Researcher: The site on ribosomal protein mL43 from leotiomyceta mixes aromatic rings, charges of both signs and exposed backbone. An antibody must cover that surface while compensating its polar groups for the water they lose. These are the sequences, with residues numbered sequentially along each chain.

Target: MPLEALRSVARAQNGVGAFILQCKRLDFHYCDWAGSSKGMNTFLTSTLPAFARKNPGIEISVSPRPGRHPIIRGSYINGKQRAICVRNMQPSEILEKTELLKGASV

Starting antibody Fv: VH: EVQLVQSGAEVKKPGSSVKVSCKASGGTFSDSIISWVRQAPGQGLEWMGVINLLLDRTNYAQKFQGRVTITADESTSTAYMELSSLRSEDTAVYYCARWLGPDEDENRLYWGQGTLVTVSS VL: NFMLTQPHSVSESPGKTVTISCTRSSGSIDDSYVQWYQQRPGSAPTTVIYEDDKRPSGVPDRFSGSIDSSSNSASLTISGLKTEDEADYYCQSDGDEDQPFVFGGGTKLTVL

Predicted structure:
Amino acid sequence: MPLEALRSVARAQNGVGAFILQCKRLDFHYCDWAGSSKGMNTFLTSTLPAFARKNPGIEISVSPRPGRHPIIRGSYINGKQRAICVRNMQPSEILEKTELLKGASV
Amino acid sequence: EVQLVQSGAEVKKPGSSVKVSCKASGGTFSDSIISWVRQAPGQGLEWMGVINLLLDRTNYAQKFQGRVTITADESTSTAYMELSSLRSEDTAVYYCARWLGPDEDENRLYWGQGTLVTVSS
Amino acid sequence: NFMLTQPHSVSESPGKTVTISCTRSSGSIDDSYVQWYQQRPGSAPTTVIYEDDKRPSGVPDRFSGSIDSSSNSASLTISGLKTEDEADYYCQSDGDEDQPFVFGGGTKLTVL
């Protein structure tokens, strides 16, 4: 297979690492009573289930973090982590941050 | 126009129970977080319990565990707090306080007007 | 869980500035938002600061909130004091499942 054909295929795919998802795990932390977590609580019930079904290769954990602002933590195959605070965000914004963490390269 | 309107003052005998209502208007009731707070005469604010309507979860202060029950009726947009086995030291003004859902411009706590409960023989 | 400690009382003259402190005993003041409530005699509390430093609609801009992470404390500052500012002031933060709402003990503000 000619080298020019391989280069063309790689360019058409946009971002060669797309076949190997770096994110292996997303952790969602919330608080039942904190006002800053109201959007996360809605996201967990309204939006996360559909995201999880579309991404069966990502381990998803939901656990409380009482008295703390809500966060999403991404864990990657190289062992590194990245976290985003989603305090006061609406479900659509939280989905955007979730997709950002899913697609992150570390 | 977020409003919380509470039931009227009550006089109760020791050993009885009281159920205070808190009718909410404005915003979406079903995703509210509603706390109950009391204030004895001349004292500070004392938290009693909370209900998260979206998650259908309650938490009670240890002091009131076993005596307090917090519920809600979504069809009437009304939260309730029932305190049983009343004693004279339960004489206080009882407040409901509400966090609105995520769609609100201000993510602040709104307070009811208060309900005086007097426990005397 | 933690306590929020406020001075029992503060006083100052009309037109001056007062600051009311709220110190968290354990854990970090940055773990959750701090709210401030004003309670005039005979009235229900009302929110004057939420999310550390935000004012609800209708609250004058002479009310401000701040956080000092190094002293593990929050502050309510009222400038241009008016006699109508005489009230009790409470700070509040979110706690664990034993006490989801943690209130400070309250501060009586007197405007002399």

How does the starting design meet the site?

Modeller: Both chains surround the target's Trp33. VH also reaches target Tyr30, Asp32 and Lys38, while VL lies along the target loop from Gly67 to His69. All structures and binding changes here come from a model's predictions of each variant's interface, not from measurement.

Researcher: What does VH R57K, in CDR-H2, do?

Modeller: Predicted binding is about unchanged. Arginine forms a salt bridge with target Asp32 and a hydrogen bond to target Tyr30. Lysine keeps the salt bridge and loses the hydrogen bond, which suggests that bond is dispensable. The starting design remains the current lead.

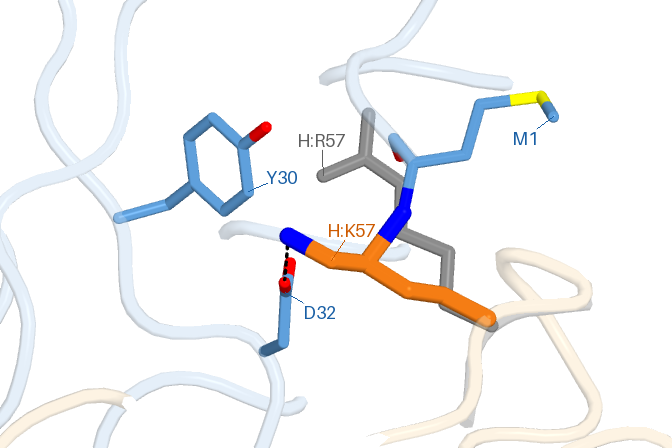
VH R57K beside target Tyr30 and Asp32, with the old side chain gray, the new one orange and target residues blue. Throughout, dashed lines are the polar contacts of just the one model drawn; the description keeps to bonds found in a majority of the models.

Researcher: And VH N59V and L100Q together with VL G95M?

Modeller: That mutant is expected to reduce affinity sharply. In the current lead, VH Asn59 rests on target Trp33, the VH Leu100 backbone hydrogen-bonds to target Lys38, and the VL Gly95 backbone bonds to target Trp33 and Gly67. The mutant has no reliable placement. Methionine might crowd the glycine's close approach, but no single substitution can be blamed.

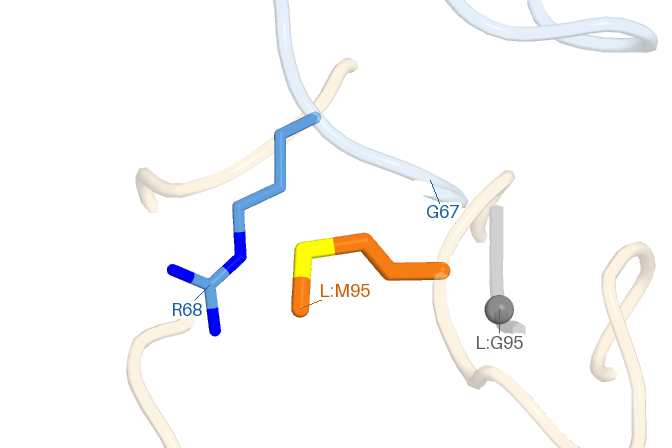
VL G95M beside target Gly67 and Arg68.

Researcher: What about VH W99D, in CDR-H3?

Modeller: It is predicted to strengthen binding and becomes the current lead. Tryptophan lies against target Gly35 and Lys38. Aspartate still touches that lysine and adds a salt bridge, so pairing the charge probably serves better than covering it with a ring. VL Tyr33 also gains packing against target Asn88.

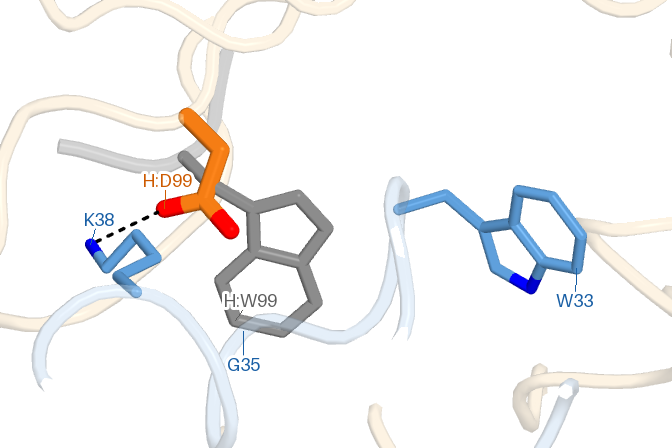
VH W99D with target Trp33, Gly35 and Lys38.

Researcher: How does VH V50Y, in CDR-H2, fare?

Modeller: It underperforms in silico and is dropped. Valine only grazes target Trp33, whereas tyrosine presses against it, as VL Phe101 now does. However, VH Asn59 loses that tryptophan and VH Ile33 loses target Lys38. The added bulk seems to disturb its neighbours.

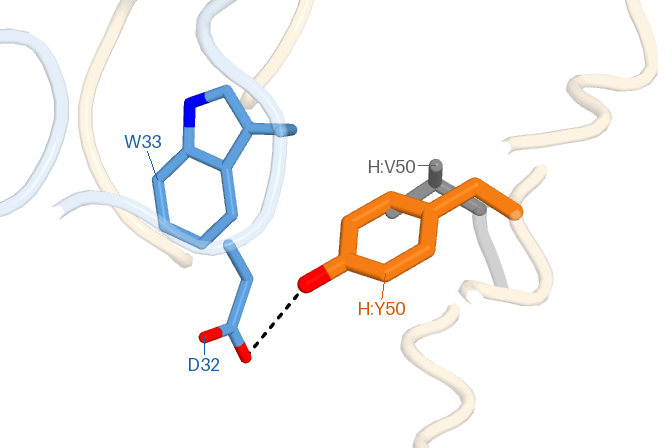
VH V50Y near target Asp32 and Trp33.

Researcher: And VH I33Q, in CDR-H1?

Modeller: This is predicted to weaken binding greatly. Isoleucine touches target Trp33 and Lys38, while glutamine keeps only the tryptophan, and the antibody shifts. More of VH meets that ring, but VH Asn52 loses its hydrogen bond to the target Asp32 backbone, and VH Leu54 and Leu55 leave target Asn41. Those losses plausibly outweigh the new packing.

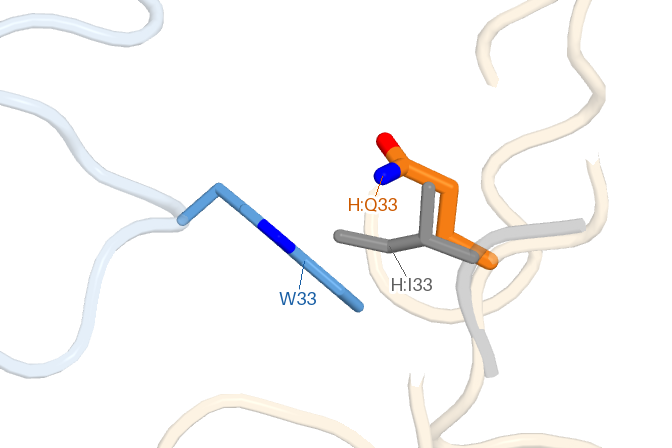
VH I33Q at target Trp33, with the old binder laid onto the new pose.

Researcher: What happens with VH L55Y, in CDR-H2?

Modeller: It is expected to reduce affinity, so leucine stays. Both side chains lie against target Tyr30, Asp32 and Asn41. Elsewhere, VH Pro102 gains target Thr42 and VH Ile33 loses target Lys38. These contacts don't clearly explain the decline.

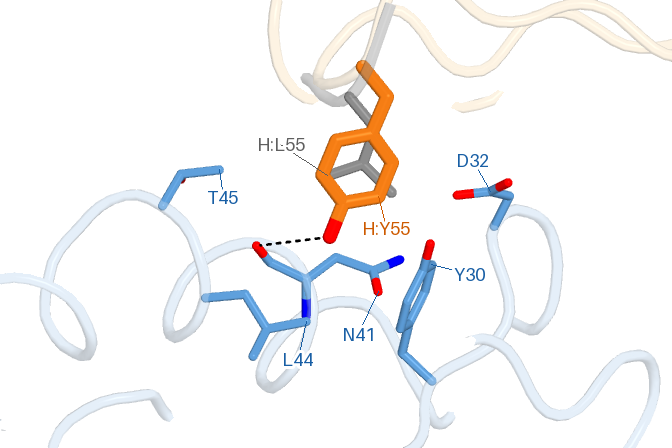
VH L55Y among target Tyr30, Asp32, Asn41 and Thr45.

Researcher: Suppose VH N59L comes with VL Y33S and P100Q?

Modeller: The combination underperforms the current lead in silico. VH Leu59 and VL Gln100 preserve contact with target Trp33, and the glutamine adds a backbone hydrogen bond. In CDR-L1, though, serine scarcely reaches target Ser36, His69 and Asn88, which tyrosine covers, and VL Glu51 loses its hydrogen bond to that asparagine. Lost coverage may matter, but the substitutions aren't separated.

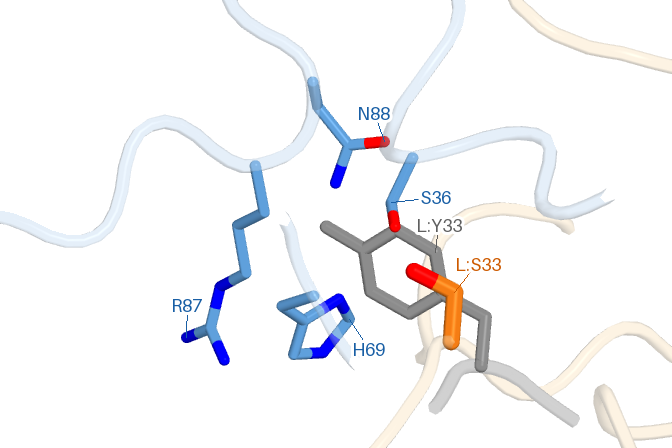
VL Y33S facing target Ser36, His69, Arg87 and Asn88.

Researcher: What about VL Y33Q alone?

Modeller: It is expected to enhance affinity and is carried forward. Glutamine keeps tyrosine's contact with target Ser36 and His69 and hydrogen-bonds to target Asn88, while VL Glu51 goes from bonding to that asparagine to simply touching it. VH Pro102 also gains target Thr42. A flexible amide with enough reach appears to suit this polar patch.

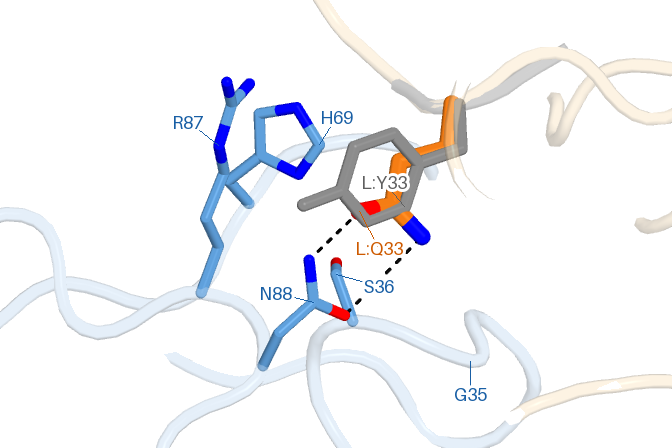
VL Y33Q facing target Ser36, His69, Arg87 and Asn88.

Researcher: And VL P100L, in CDR-L3?

Modeller: Predicted binding weakens markedly. Either residue sits against target Trp33, and the only contact lost is between VH Leu55 and target Tyr30. That hardly accounts for so large an effect. Proline's rigid backbone may help shape the loop, and it stays.

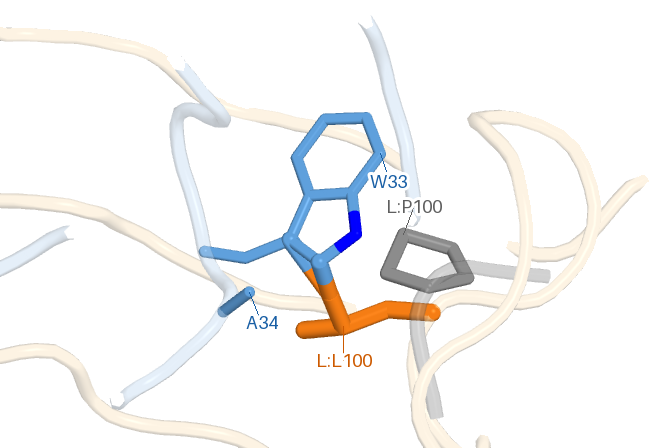
VL P100L beside target Trp33 and Ala34.

Researcher: How does VH L55V compare?

Modeller: It underperforms in silico. Leucine spans target Tyr30, Asp32 and Asn41, but valine only brushes target Asp32 and Thr45. VH Leu54 picks up that threonine, while VH Arg57 loses packing against the aspartate. Valine is probably too short to fill the space.

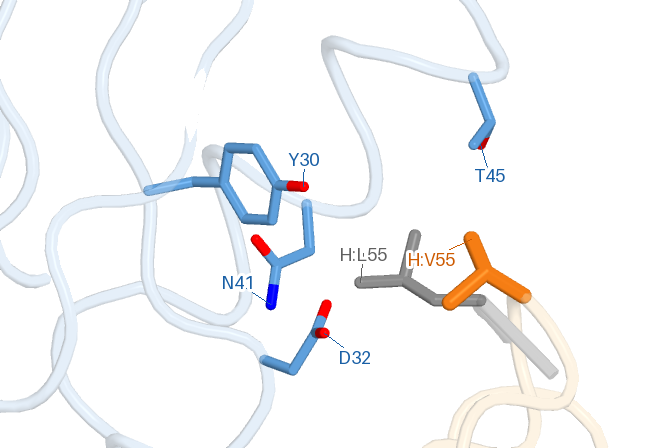
VH L55V among target Tyr30, Asp32, Asn41 and Thr45.

Researcher: What does VH N52H, in CDR-H2, do?

Modeller: It is expected to reduce affinity severely. Asparagine hydrogen-bonds to the backbone of target Asp32, and with histidine no credible complex emerges. The larger ring may not fit where the small amide makes that bond.

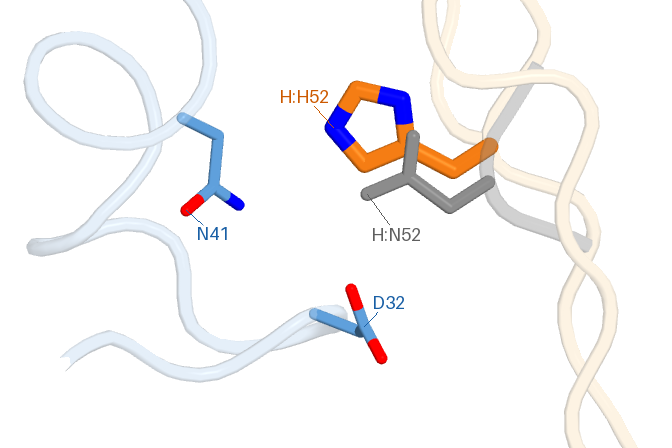
VH N52H near target Asp32 and Asn41.

Researcher: And VH L55F?

Modeller: This mutant outperforms the current lead in silico and replaces it. Phenylalanine keeps leucine's contacts with target Tyr30, Asp32 and Asn41 and extends to target Thr45. VH Leu54 reaches that threonine too, although VH Arg57 loses packing against the aspartate. Valine causes those same neighbouring changes, so the ring's own coverage is the likelier benefit. Tyrosine's poorer result may reflect the cost of accommodating its hydroxyl.

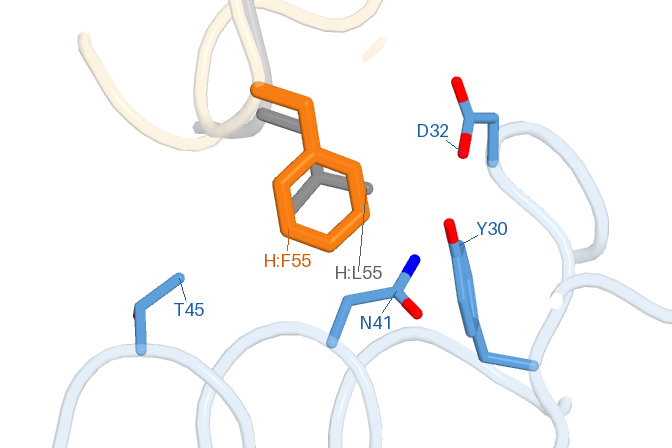
VH L55F among target Tyr30, Asp32, Asn41 and Thr45.

Researcher: What of VH N52K with VL S32N and P100S?

Modeller: Together they are predicted to weaken binding drastically, leaving the pose uncertain. In the current lead, VH Asn52 bonds to the target Asp32 backbone, VL Ser32 in CDR-L1 skims target Gly67 and His69, and VL Pro100 meets target Trp33. The asparagine and proline are each sensitive to another replacement, so either could contribute.

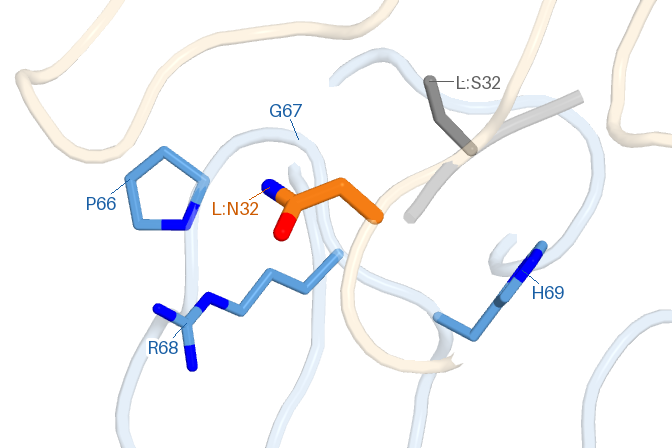
VL S32N along target Pro66, Gly67, Arg68 and His69.

Researcher: How about VH I33N?

Modeller: Expected affinity stays about level, so the current lead is kept. Isoleucine's contact with target Trp33 gives way to a hydrogen bond from asparagine to the target Asp32 backbone, apparently an even trade. Given the glutamine result, side-chain length seems to matter for an amide here.

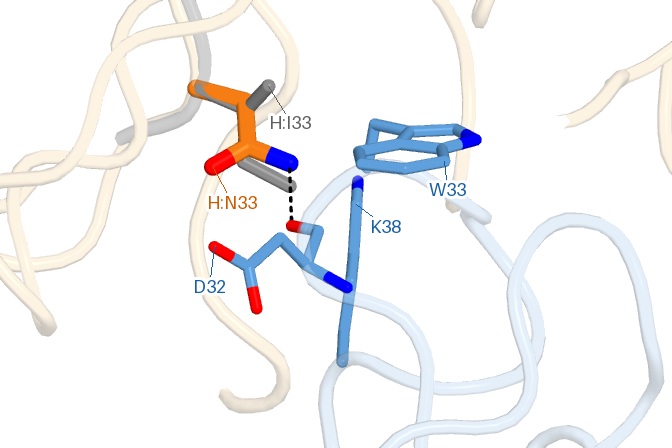
VH I33N with target Asp32, Trp33 and Lys38.

Researcher: And VH F55Q with VL D30L and E97F?

Modeller: That mutant underperforms badly in silico. It alters VH Phe55, which covers the patch around target Tyr30, VL Asp30 in CDR-L1, whose backbone bonds to target His69, and VL Glu97 in CDR-L3, which flanks target Trp33. Losing the ring may contribute, but without a dependable structure or separate mutants, the cause is unresolved.

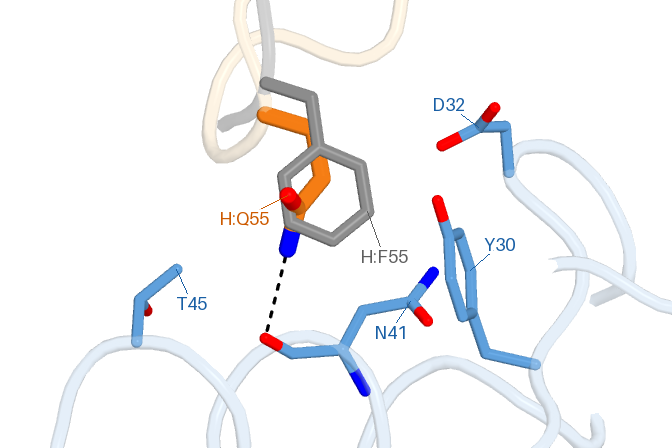
VH F55Q among target Tyr30, Asp32, Asn41 and Thr45.

Researcher: What about I33N, D103Y and N107H, all in VH?

Modeller: They are predicted to strengthen binding, and all enter the current lead. VH Asn33 again trades target Trp33 for the target Asp32 backbone. In CDR-H3, VH Asp103 hardly reaches target Gln90, whereas tyrosine lies on target Thr42 and Pro91, and VH Pro102 gains that proline too. VH Asn107 has no consistent contact by this stage, while histidine rests against target Lys38. Since I33N alone is neutral, the added CDR-H3 packing plausibly helps, though neither substitution there can be credited individually.

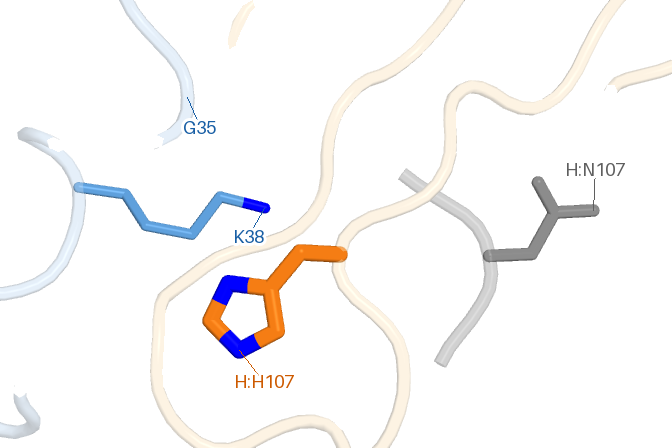
VH N107H near target Gly35 and Lys38, with the old binder laid onto the new pose.

Researcher: And VL D94I, in CDR-L3?

Modeller: It is expected to reduce affinity steeply and is not kept. Aspartate sits against target Ala34, and the isoleucine mutant has no trustworthy bound arrangement. That modest contact explains little, though a branched, nonpolar side chain might distort the loop.

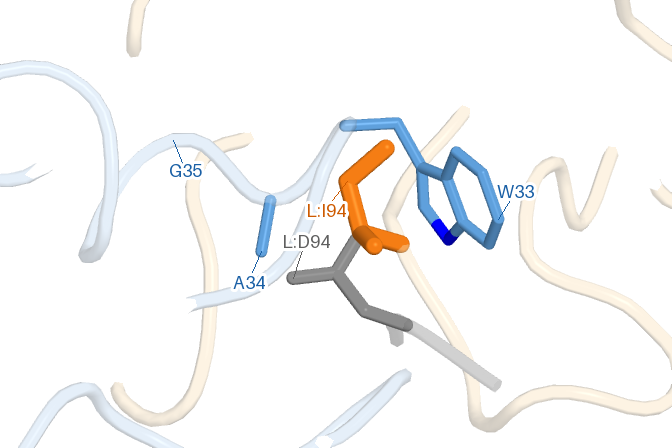
VL D94I beside target Trp33, Ala34 and Gly35.

Researcher: Which design is best overall?

Modeller: The one carrying VH I33N, L55F, W99D, D103Y and N107H with VL Y33Q. It far outperforms the starting design in silico, and its interface is predicted with confidence.

Final design: VH: EVQLVQSGAEVKKPGSSVKVSCKASGGTFSDSNISWVRQAPGQGLEWMGVINLLFDRTNYAQKFQGRVTITADESTSTAYMELSSLRSEDTAVYYCARDLGPYEDEHRLYWGQGTLVTVSS VL: NFMLTQPHSVSESPGKTVTISCTRSSGSIDDSQVQWYQQRPGSAPTTVIYEDDKRPSGVPDRFSGSIDSSSNSASLTISGLKTEDEADYYCQSDGDEDQPFVFGGGTKLTVL

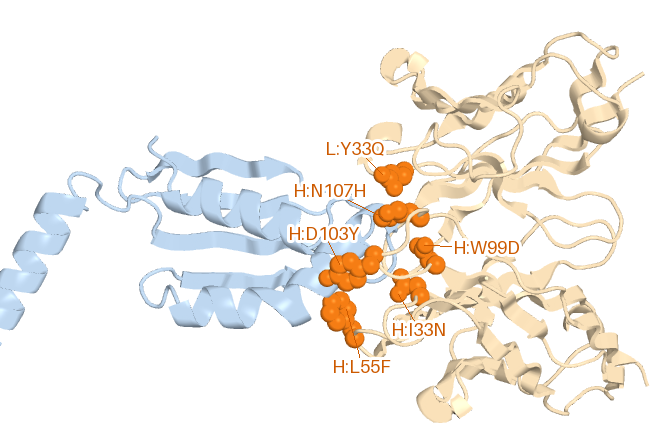
The whole final complex, with the target pale blue, the binder pale orange and side chains that differ from the start as orange spheres.

Researcher: So what does this target want from a binder?

Modeller: The predictions favor aspartate at VH 99 to pair with target Lys38, phenylalanine at VH 55 to span target Tyr30 to Thr45, and glutamine at VL 33 to bond with target Asn88. They also favor VH Asn33, Tyr103 and His107 as a set. At target Asp32, they support a small amide at VH 52 for the backbone and accept either arginine or lysine at VH 57 for the charge. VL Asp94 and Pro100 are best retained beside target Ala34 and Trp33, and VL Asp31 and Gly95 supply backbone hydrogen bonds to target His69 and Gly67.

They disfavor tyrosine at VH 50, histidine at VH 52, glutamine at VH 33, and valine or tyrosine at VH 55. Extra packing around target Trp33 comes with no predicted gain in these mutants, so preserving the fit there looks more useful than adding bulk.